The target is a cupin domain-containing protein from Bacilli.

Target sequence: MKKISTANHLGEKNKHVEKVLSLANADVVNIQLKAGEEIPEHDSKRDVVIVIRQGEVKFTVEGNEVHLREGDFLQLNPVEKHSLTAISEIDIVVFQIVAGE

Starting antibody Fv, with VH and VL each numbered sequentially: VH: EVQLQQSGAELVRPGALVKLSCKASGFTVTNRAIHWVKQRPEQGLELIGWIDLQKGKTIYDPKFQDKASITADTSSNTAYLQLSSLTSEDTAVYYCARKLGTAFAYWGQGTTLTVSS VL: DIKMTQSPSSMSASLGESVTITCKASRDVEIFVSWYQQKPWKSPKTLIYYADDLEDGVPSRFSGSGSGQDYSLTISSLESDDTATYYCLQSITKLSTFGSGTKLELK

A model of the two together, with the target as the first chain:
């Protein structure tokens, strides 16, 4: 058993990205952004599940914009390219899961 | 299969203009950005810039902004790097590349440009 | 604007040894670091992405680590095929920046 707590780092930096847990078949990443900050477009070989813990964020997925707020989930298929821009200060958790066979 | 096939070696004189090509297969240049990377003899890798037709953006490293012009032609699925006012400093291998995730997973074979009088 | 300071610039090592190459960013790059191997006359090849994720088909003797501004590539159990130049790359901004490279030669 392992408890992981994440501190807010936005008092000292504009973007915070940290792998907070690595499992054999998944990584868990915490992303914190000040309003207006972004993560550039990228894709993944893994299934991606995103949970919005705080704030509002705009994702662009394969050219389509989707707005998410606290409590929303976003699922991304492998190789779907995506970027995100914080509308407000945000905290999100990203699960990157090895795609099933 | 994703592939990037670059045009052949070029030998040009100072002051000239050259246009290098990078033909994509396994994806379209409208769906993924194409990056251009310079490598001088015995030197490291430098990003010149990239083009993303879906976002309508072409982005340049400031040191190449007056040297390079990056374009693409959707009908031939080809990206281009045009270099102007050539000097010996432009002698290099030029690569096109595409990212998977945040890393350059796909590279062209490189085009050698020699600027000689 | 982000400078990637890579060290050493060159090194020699013996078969079977381990070596570590470091890359220091001028600002936090928050795990958006990848590592490349380039052999003479060849295009670069991805080894590591997201600081420590191994690219498919790359031997497990390659490993990456780091956070914030400080990243490293470790090659254990060196083989003659590892003679190459290695580069780091930051990708947290729209203009990715390469490190200056590390030339590795096997004795």
């Amino acid at each position: 058993m392992k408890k992981i707590s994440t501190a807010n780092h936005l008092g000292e930096k504009n973007k915070h990205v940290e792998k907070v847990l690595s499992l054999a078949n998944a990584d868990v990443v915490n992303i914190q952004l000040k309003a207006g900050e972004e993560i550039p477009e990228h894709d993944s070989k893994r299934d991606v599940v995103i949970v919005i813990r705080q704030g509002e964020v705009k994702f662009t997925v394969e050219g389509n914009e989707v707005h998410l707020r606290e409590g929303d989930f976003l699922q991304l298929n492998p190789v779907e390219k995506h970027s995100l821009t914080a509308i407000s200060e945000i905290d999100i958790v990203v699960f990157q899961i090895v795609a099933g066979e | 299969e994703v592939q990037l096939q670059q045009s052949g070696a070029e030998l040009v004189r100072p002051g000239a203009l050259v246009k290098l090509s990078c033909k994509a297969s396994g994806f379209t240049v409208t769906n993924r950005a194409i990056h251009w990377v310079k490598q001088r003899p015995e030197q490291g890798l430098e990003l010149i810039g990239w083009i993303d037709l879906q976002k309508g953006k072409t982005i340049y490293d400031p040191k190449f902004q007056d040297k390079a012009s990056i374009t693409a032609d959707t009908s031939s699925n080809t990206a281009y790097l045009q270099l102007s006012s050539l000097t010996s400093e432009d002698t290099a291998v030029y690569y096109c590349a595409r990212k998977l995730g945040t890393a350059f997973a796909y590279w062209g074979q490189g085009t050698t440009l020699t600027v000689s009088s | 604007d982000i400078k990637m300071t890579q060290s050493p610039s060159s090194m020699s090592a013996s078969l079977g040894e381990s070596v570590t190459i470091t890359c220091k960013a001028s600002r936090d790059v928050e795990i958006f670091v990848s590592w490349y191997q380039q052999k003479p006359w060849k295009s670069p090849k991805t080894l590591i992405y997201y600081a420590d994720d191994l690219e498919d088909g790359v031997p497990s003797r390659f490993s990456g680590s780091g956070s914030g501004q400080d990243y490293s590539l470790t090659i254990s159990s060196l083989e003659s095929d590892d003679t190459a130049t290695y580069y780091c790359l930051q990708s947290i901004t729209k203009l990715s920046t390469f490190g200056s490279g590390t030339k590795l030669e096997l004795k």

All structures and binding outcomes here are predictions, with no experimental measurements behind them.

## Variant 1: VL 53 and 55

Mutating D to E at VL position 53 and E to R at VL position 55 ranks far worse than the starting design, which remains the template. VL D53 forms a salt bridge with target K19, and VL E55 with target K45. The variant has no reliable bound model. Repulsion between arginine and target K45 is a plausible cause, but the effects of the two mutations cannot be separated.

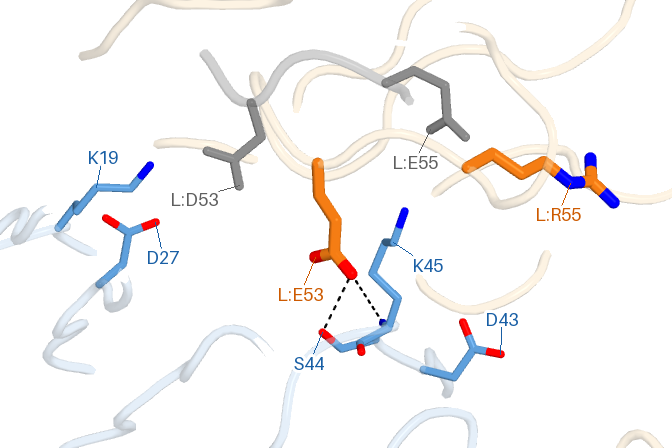
VL D to E at position 53 and E to R at position 55, with old side chains gray, new ones orange, and target residues including K19, D27 and K45 blue. These views use one predicted model apiece and draw its polar contacts as dashes; the description keeps to bonds found in a majority of the models.

## Variant 2: VL 52 and 92

With D to E at VL position 52 and I to Y at VL position 92, the modelled interaction gets much weaker. In the template, VL D52 pairs with target K19 and VL I92 rests against target K15. Both replacements are larger and either might fit poorly, but the complex is too uncertain to show which.

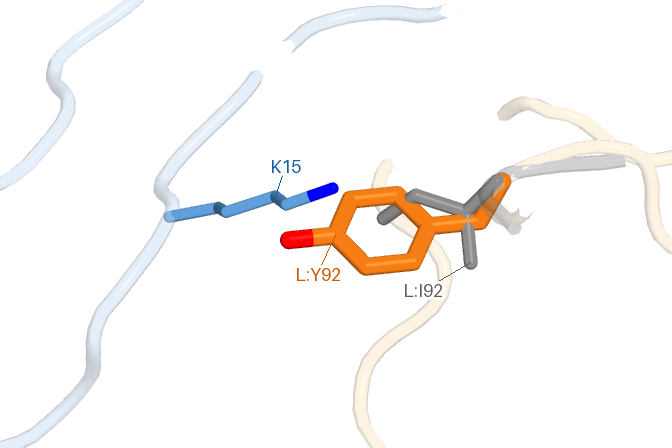
VL I to Y at position 92, overlaid on the template's pose beside target K15.

## Variant 3: VL 52

On its own, D to W at VL position 52 is predicted to be strongly deleterious. Tryptophan cannot reproduce the aspartate's salt bridge to target K19, and no dependable binding geometry emerges. Lost charge, added bulk or both may be responsible.

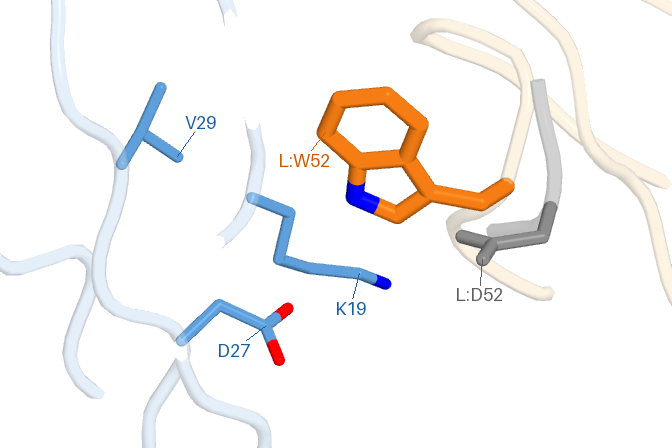
VL D to W at position 52, with target K19, D27 and V29.

## Variant 4: VL 30

The variant with E to D at VL position 30 ranks worse. The glutamate forms a salt bridge with target K13, lies against target V17 and hydrogen-bonds to that residue's backbone. Aspartate's contacts cannot be assigned with confidence. Because it keeps the charge but is a methylene shorter, reach or packing probably matters here.

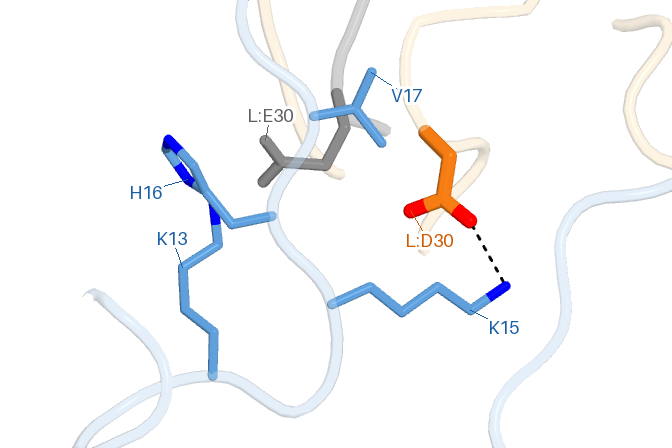
VL E to D at position 30, with target K13, K15, H16 and V17.

## Variant 5: VH 101

Changing G to Q at VH position 101 is predicted to be beneficial, and this variant becomes the template. The glycine, in CDR-H3, offers only a backbone hydrogen bond to target D43. Glutamine keeps that bond, lies along target S44 and K45, and hydrogen-bonds to the K45 backbone. These additions appear to outweigh the loss of a salt bridge between VL K94 and target E38.

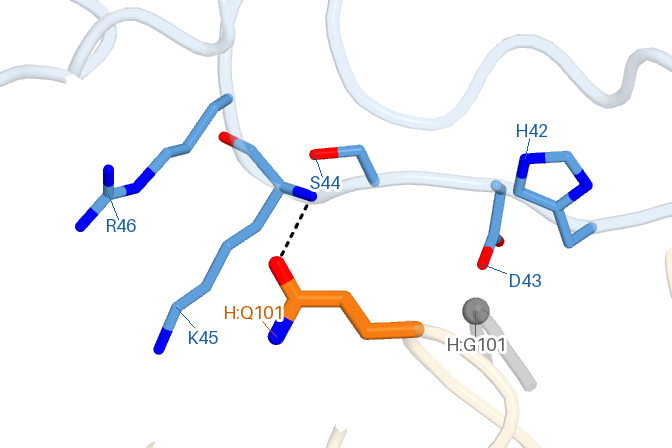
VH G to Q at position 101, with target residues H42 through R46.

## Variant 6: VH 55

The mutation K to I at VH position 55 is predicted to be neutral and is not kept. In the current template, this CDR-H2 lysine forms a salt bridge with target E41, whereas isoleucine makes no persistent contact. The ion pair seems to contribute little, as is common when charges can be solvated instead.

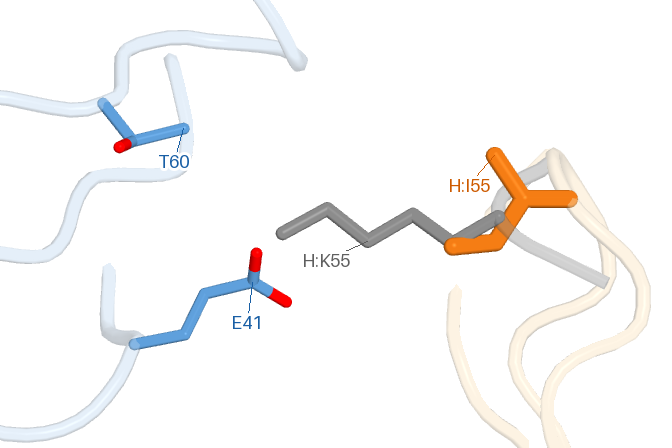
VH K to I at position 55, with target E41 and T60.

## Variant 7: VL 53

With D to N at VL position 53, the ranking is essentially unchanged, and the template stands. The aspartate pairs with target K19 but also sits near the like charge of target D27. Asparagine hydrogen-bonds to both, so relief from repulsion may roughly offset the lost salt bridge.

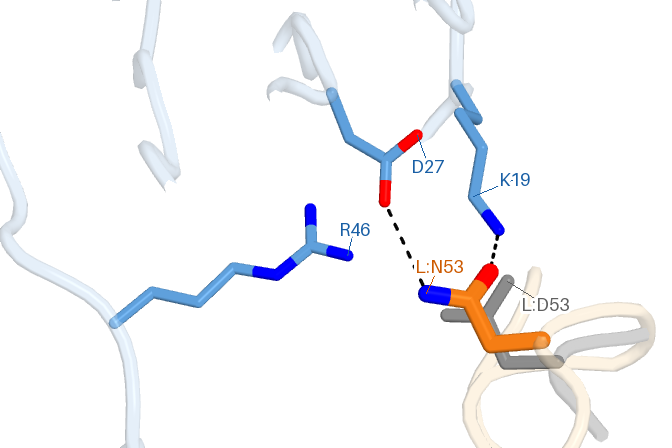
VL D to N at position 53, with target K19, D27 and R46.

## Variant 8: VL 30

Mutating E to M at VL position 30 leaves the design about level with the template, and it is not adopted. Methionine gives up the salt bridge to target K13 and the hydrogen bond to the V17 backbone, and packs against target K15, V17 and I39. The binder shifts: VL F32 gains target P40 and H42, and VL I92 also reaches P40, while VH R32 leaves target V79 and K81. Gains and losses apparently cancel.

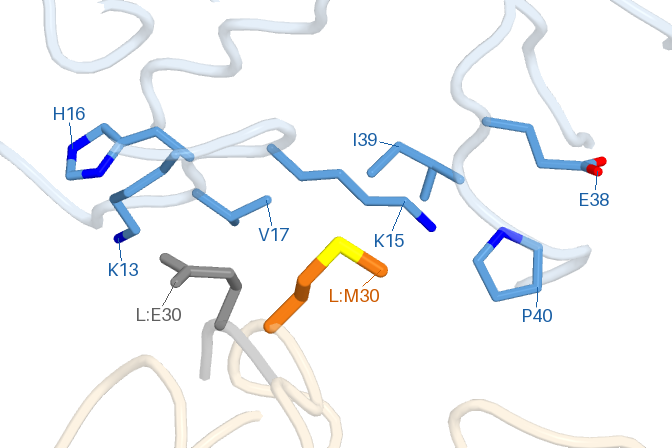
VL E to M at position 30, with target residues including K13, K15, V17 and I39.

## Variant 9: VL 30

The variant with E to L at VL position 30 is predicted to bind more tightly and becomes the template. Leucine also forgoes the glutamate's polar bonds, while staying against target K15 and V17. VL F32 trades target V17 for P40 and H42, and VL I92 gains P40. VH D52 is no longer near the like-charged target E41, although VH Q54 loses a hydrogen bond to target K81. Since methionine is neutral, the benefit probably depends on leucine's shape and these adjustments as well as on hydrophobicity.

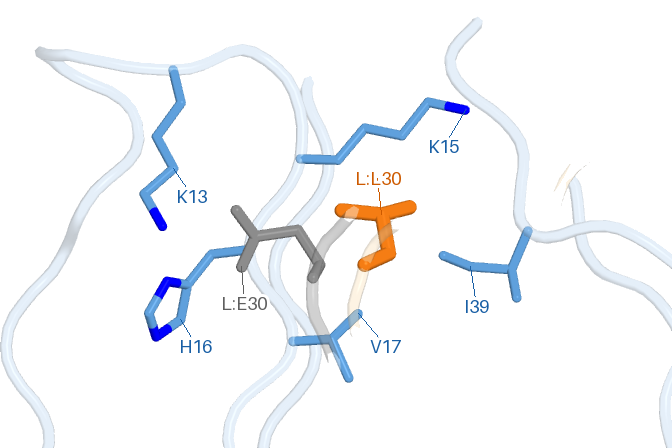
VL E to L at position 30, with target residues including K13, K15 and V17.

## Variant 10: VH 100 and VL 55

Combining L to H at VH position 100 with E to D at VL position 55 gives a design far inferior by the score. Both original residues engage target K45, the leucine by packing and the glutamate by a salt bridge. Histidine only grazes target D43 and V79, and aspartate has no lasting contact. Loosening the hold on K45 is the likely cause, though this variant alone cannot apportion the effect.

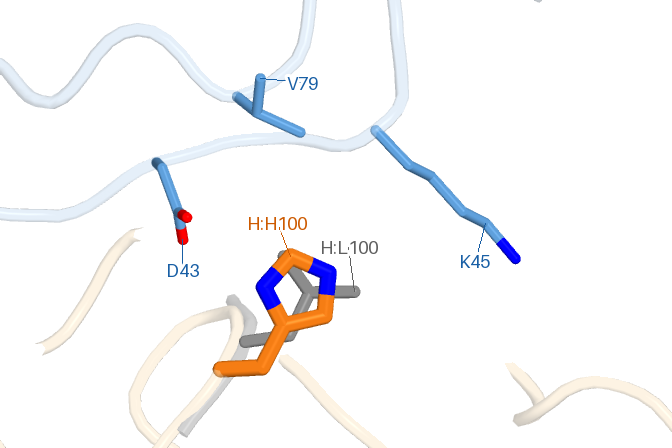
VH L to H at position 100, with target D43, K45 and V79.

## Variant 11: VH 101

After mutation of Q to R at VH position 101, the modelled interaction gets far weaker. Glutamine fits against target S44 and K45 and bonds to the K45 backbone, whereas the arginine variant cannot be placed reliably. A longer, positive side chain may be poorly accommodated beside that lysine, even with target D43 nearby.

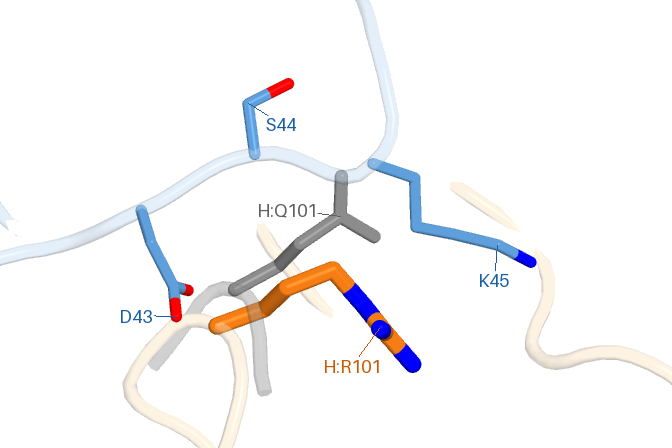
VH Q to R at position 101, with target D43, S44 and K45.

## Variant 12: VH 55

Changing K to A at VH position 55 makes no appreciable difference to the ranking, so lysine stays. In this template the lysine no longer contacts the target consistently, and neither does alanine. Together with the isoleucine result, this suggests a position of little importance to the interface.

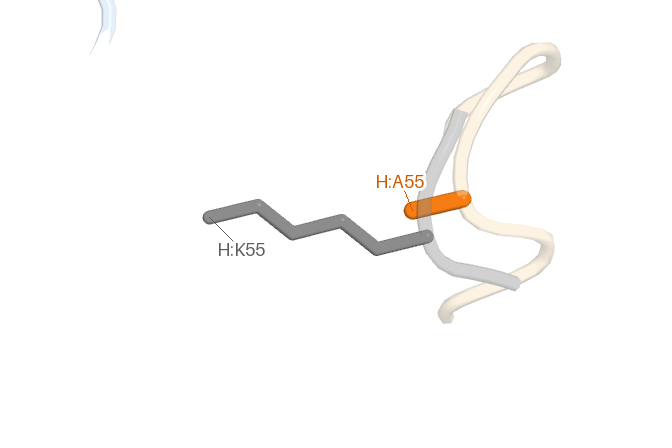
VH K to A at position 55, with no target residue near enough to be drawn.

## Variant 13: VH 100

The variant with L to R at VH position 100 is predicted to bind much more weakly. Arginine loses the leucine's packing against target K45 and only brushes target D43. VH Q101 and VL E55 lose their contacts with K45 too. A new hydrogen bond from VL Y49 to K45 and packing of VL Y50 against target H42 do not compensate. The leucine may hold the lysine's aliphatic stem where its other partners can reach it.

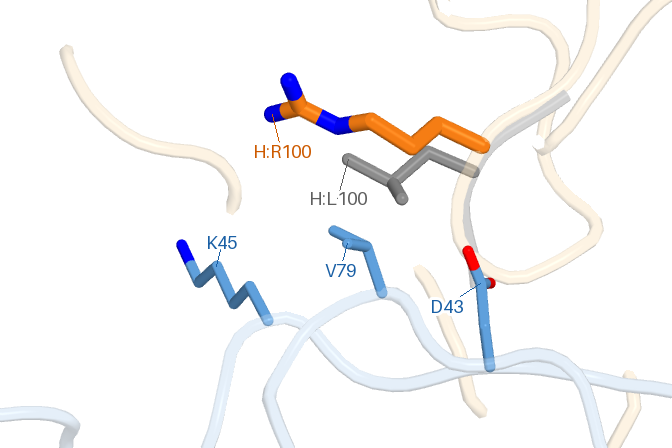
VH L to R at position 100, with target D43, K45 and V79.

## Variant 14: VL 51 and 55

Together, A to M at VL position 51 and E to D at VL position 55 are superior by the score, and both enter the template. Alanine has no stable target contact, while methionine lies against target K19. The shorter acid at VL 55 exchanges its salt bridge with target K45 for a marginal contact, and VL F32 loses target P40. The new packing on K19 is the more plausible source of the gain, but neither mutation is tested alone.

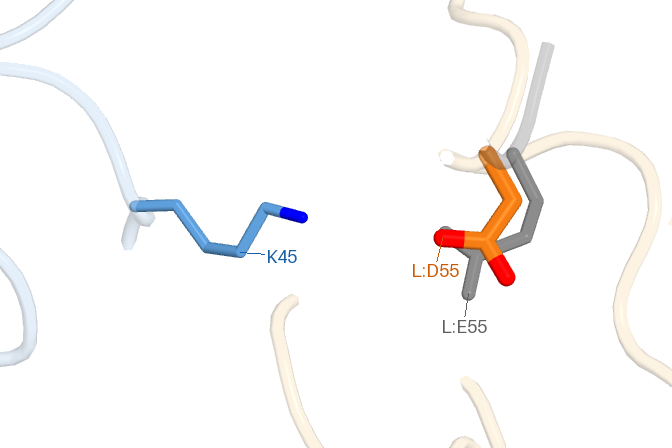
VL E to D at position 55, with target K45.

## Variant 15: VL 31

The mutation I to E at VL position 31 is predicted to be highly deleterious. Isoleucine packs against target V17 and K19, and the glutamate variant yields no trustworthy bound structure. Although an acid could in principle pair with the lysine, this site appears to need a nonpolar surface against the valine and the lysine's carbon chain.

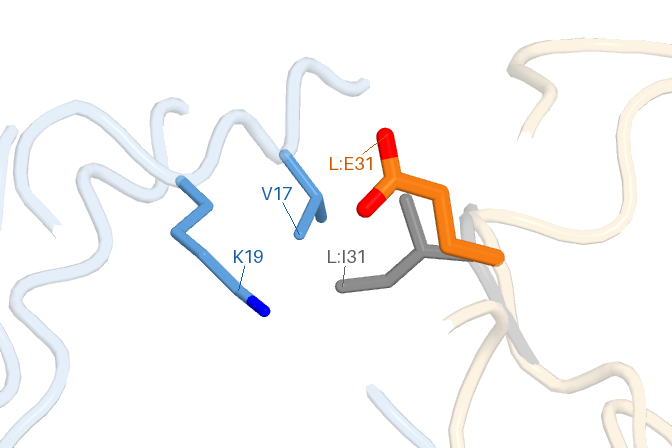
VL I to E at position 31, with target V17 and K19.

## Variant 16: VH 100

With L to G at VH position 100, the design ranks far worse. Packing against target K45 disappears, leaving only slight contact with target D43, and a salt bridge gained between VL D28 and target K13 does not make up for it. Glycine adds neither charge nor bulk, so loss of the leucine's packing is the simplest explanation common to all three replacements here.

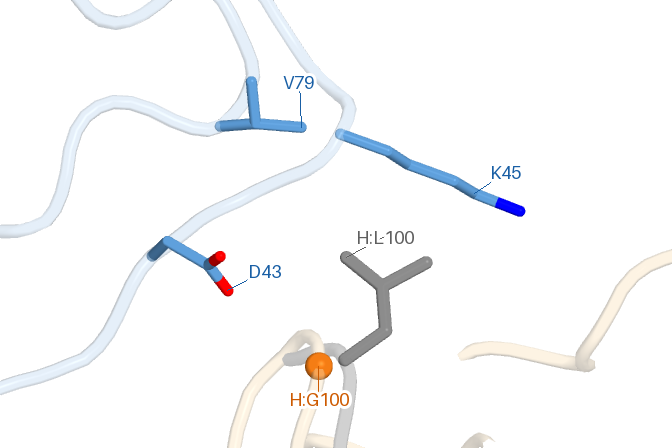
VH L to G at position 100, with target D43, K45 and V79.

## Variant 17: VL 31 and 55

Pairing I to F at VL position 31 with D to K at VL position 55 makes the modelled interaction much weaker. The new contacts are too uncertain to describe. The aromatic ring may not fit where isoleucine meets target V17 and K19, and lysine replaces an acid at the fringe of target K45 with a like charge. Either could account for the drop.

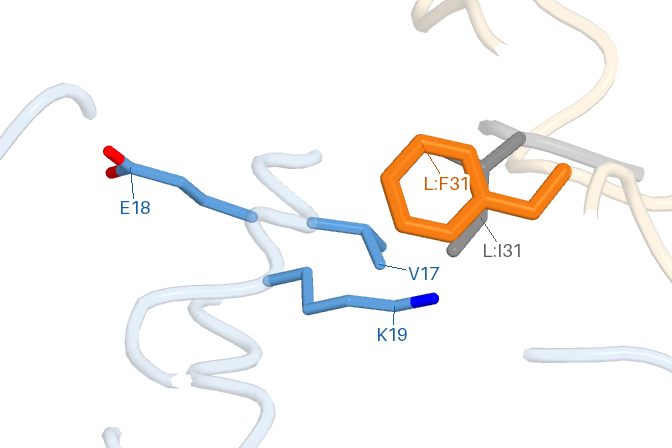
VL I to F at position 31, with target V17, E18 and K19.

## Variant 18: VL 30 and 31

The variant with L to V at VL position 30 and I to T at VL position 31 is predicted to bind far more weakly. Valine preserves the leucine's contacts with target K15 and V17. Threonine loses the isoleucine's packing on target K19 and scarcely reaches V17, and the backbone hydrogen bond from VL Y50 to K19 is lost. The contacts point to position 31, although a cost from valine is not excluded.

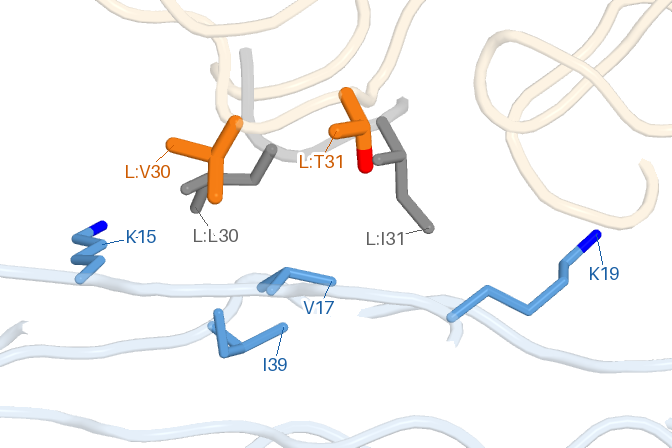
VL L to V at position 30 and I to T at position 31, with target K15, V17, K19 and I39.

## Final design

The best design is variant 14, which ranks far better than the start and has a confidently predicted interface. It carries G to Q at VH position 101 and, in VL, E to L at position 30, A to M at position 51 and E to D at position 55.

Final sequence: VH: EVQLQQSGAELVRPGALVKLSCKASGFTVTNRAIHWVKQRPEQGLELIGWIDLQKGKTIYDPKFQDKASITADTSSNTAYLQLSSLTSEDTAVYYCARKLQTAFAYWGQGTTLTVSS VL: DIKMTQSPSSMSASLGESVTITCKASRDVLIFVSWYQQKPWKSPKTLIYYMDDLDDGVPSRFSGSGSGQDYSLTISSLESDDTATYYCLQSITKLSTFGSGTKLELK

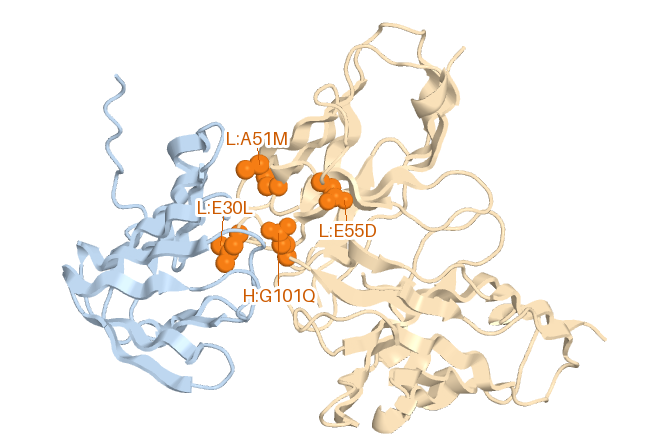
The final complex, with the target pale blue, the binder pale orange and side chains that differ from the start as orange spheres.

## What the predictions favor

The predictions favor a binder that surrounds target K19 and K45 with nonpolar packing as well as complementary charge. At K45, this means leucine at VH 100, a neutral hydrogen-bonding glutamine at VH 101, and a nearby acid, with VL D56 supplying the salt bridge in the final design. At K19, it means aliphatic packing from VL I31, probably helped by VL M51, along with the VL Y50 backbone bond and a small acid at VL 52. VL 53 accepts either aspartate or asparagine.

Against target K15 and V17, leucine at VL 30 is preferred to either acid or methionine. VL F32, VL I92 and VH T102 complete the modelled interface over target I39, P40 and H42, though none is tested alone. VH 55 tolerates both replacements tried.

The predictions argue against removing the leucine at VH 100, placing arginine at VH 101, making VL 31 acidic or putting tryptophan at VL 52. Positive residues at VL 55, and threonine or phenylalanine at VL 31, also look unfavorable, but that evidence comes only from paired mutations.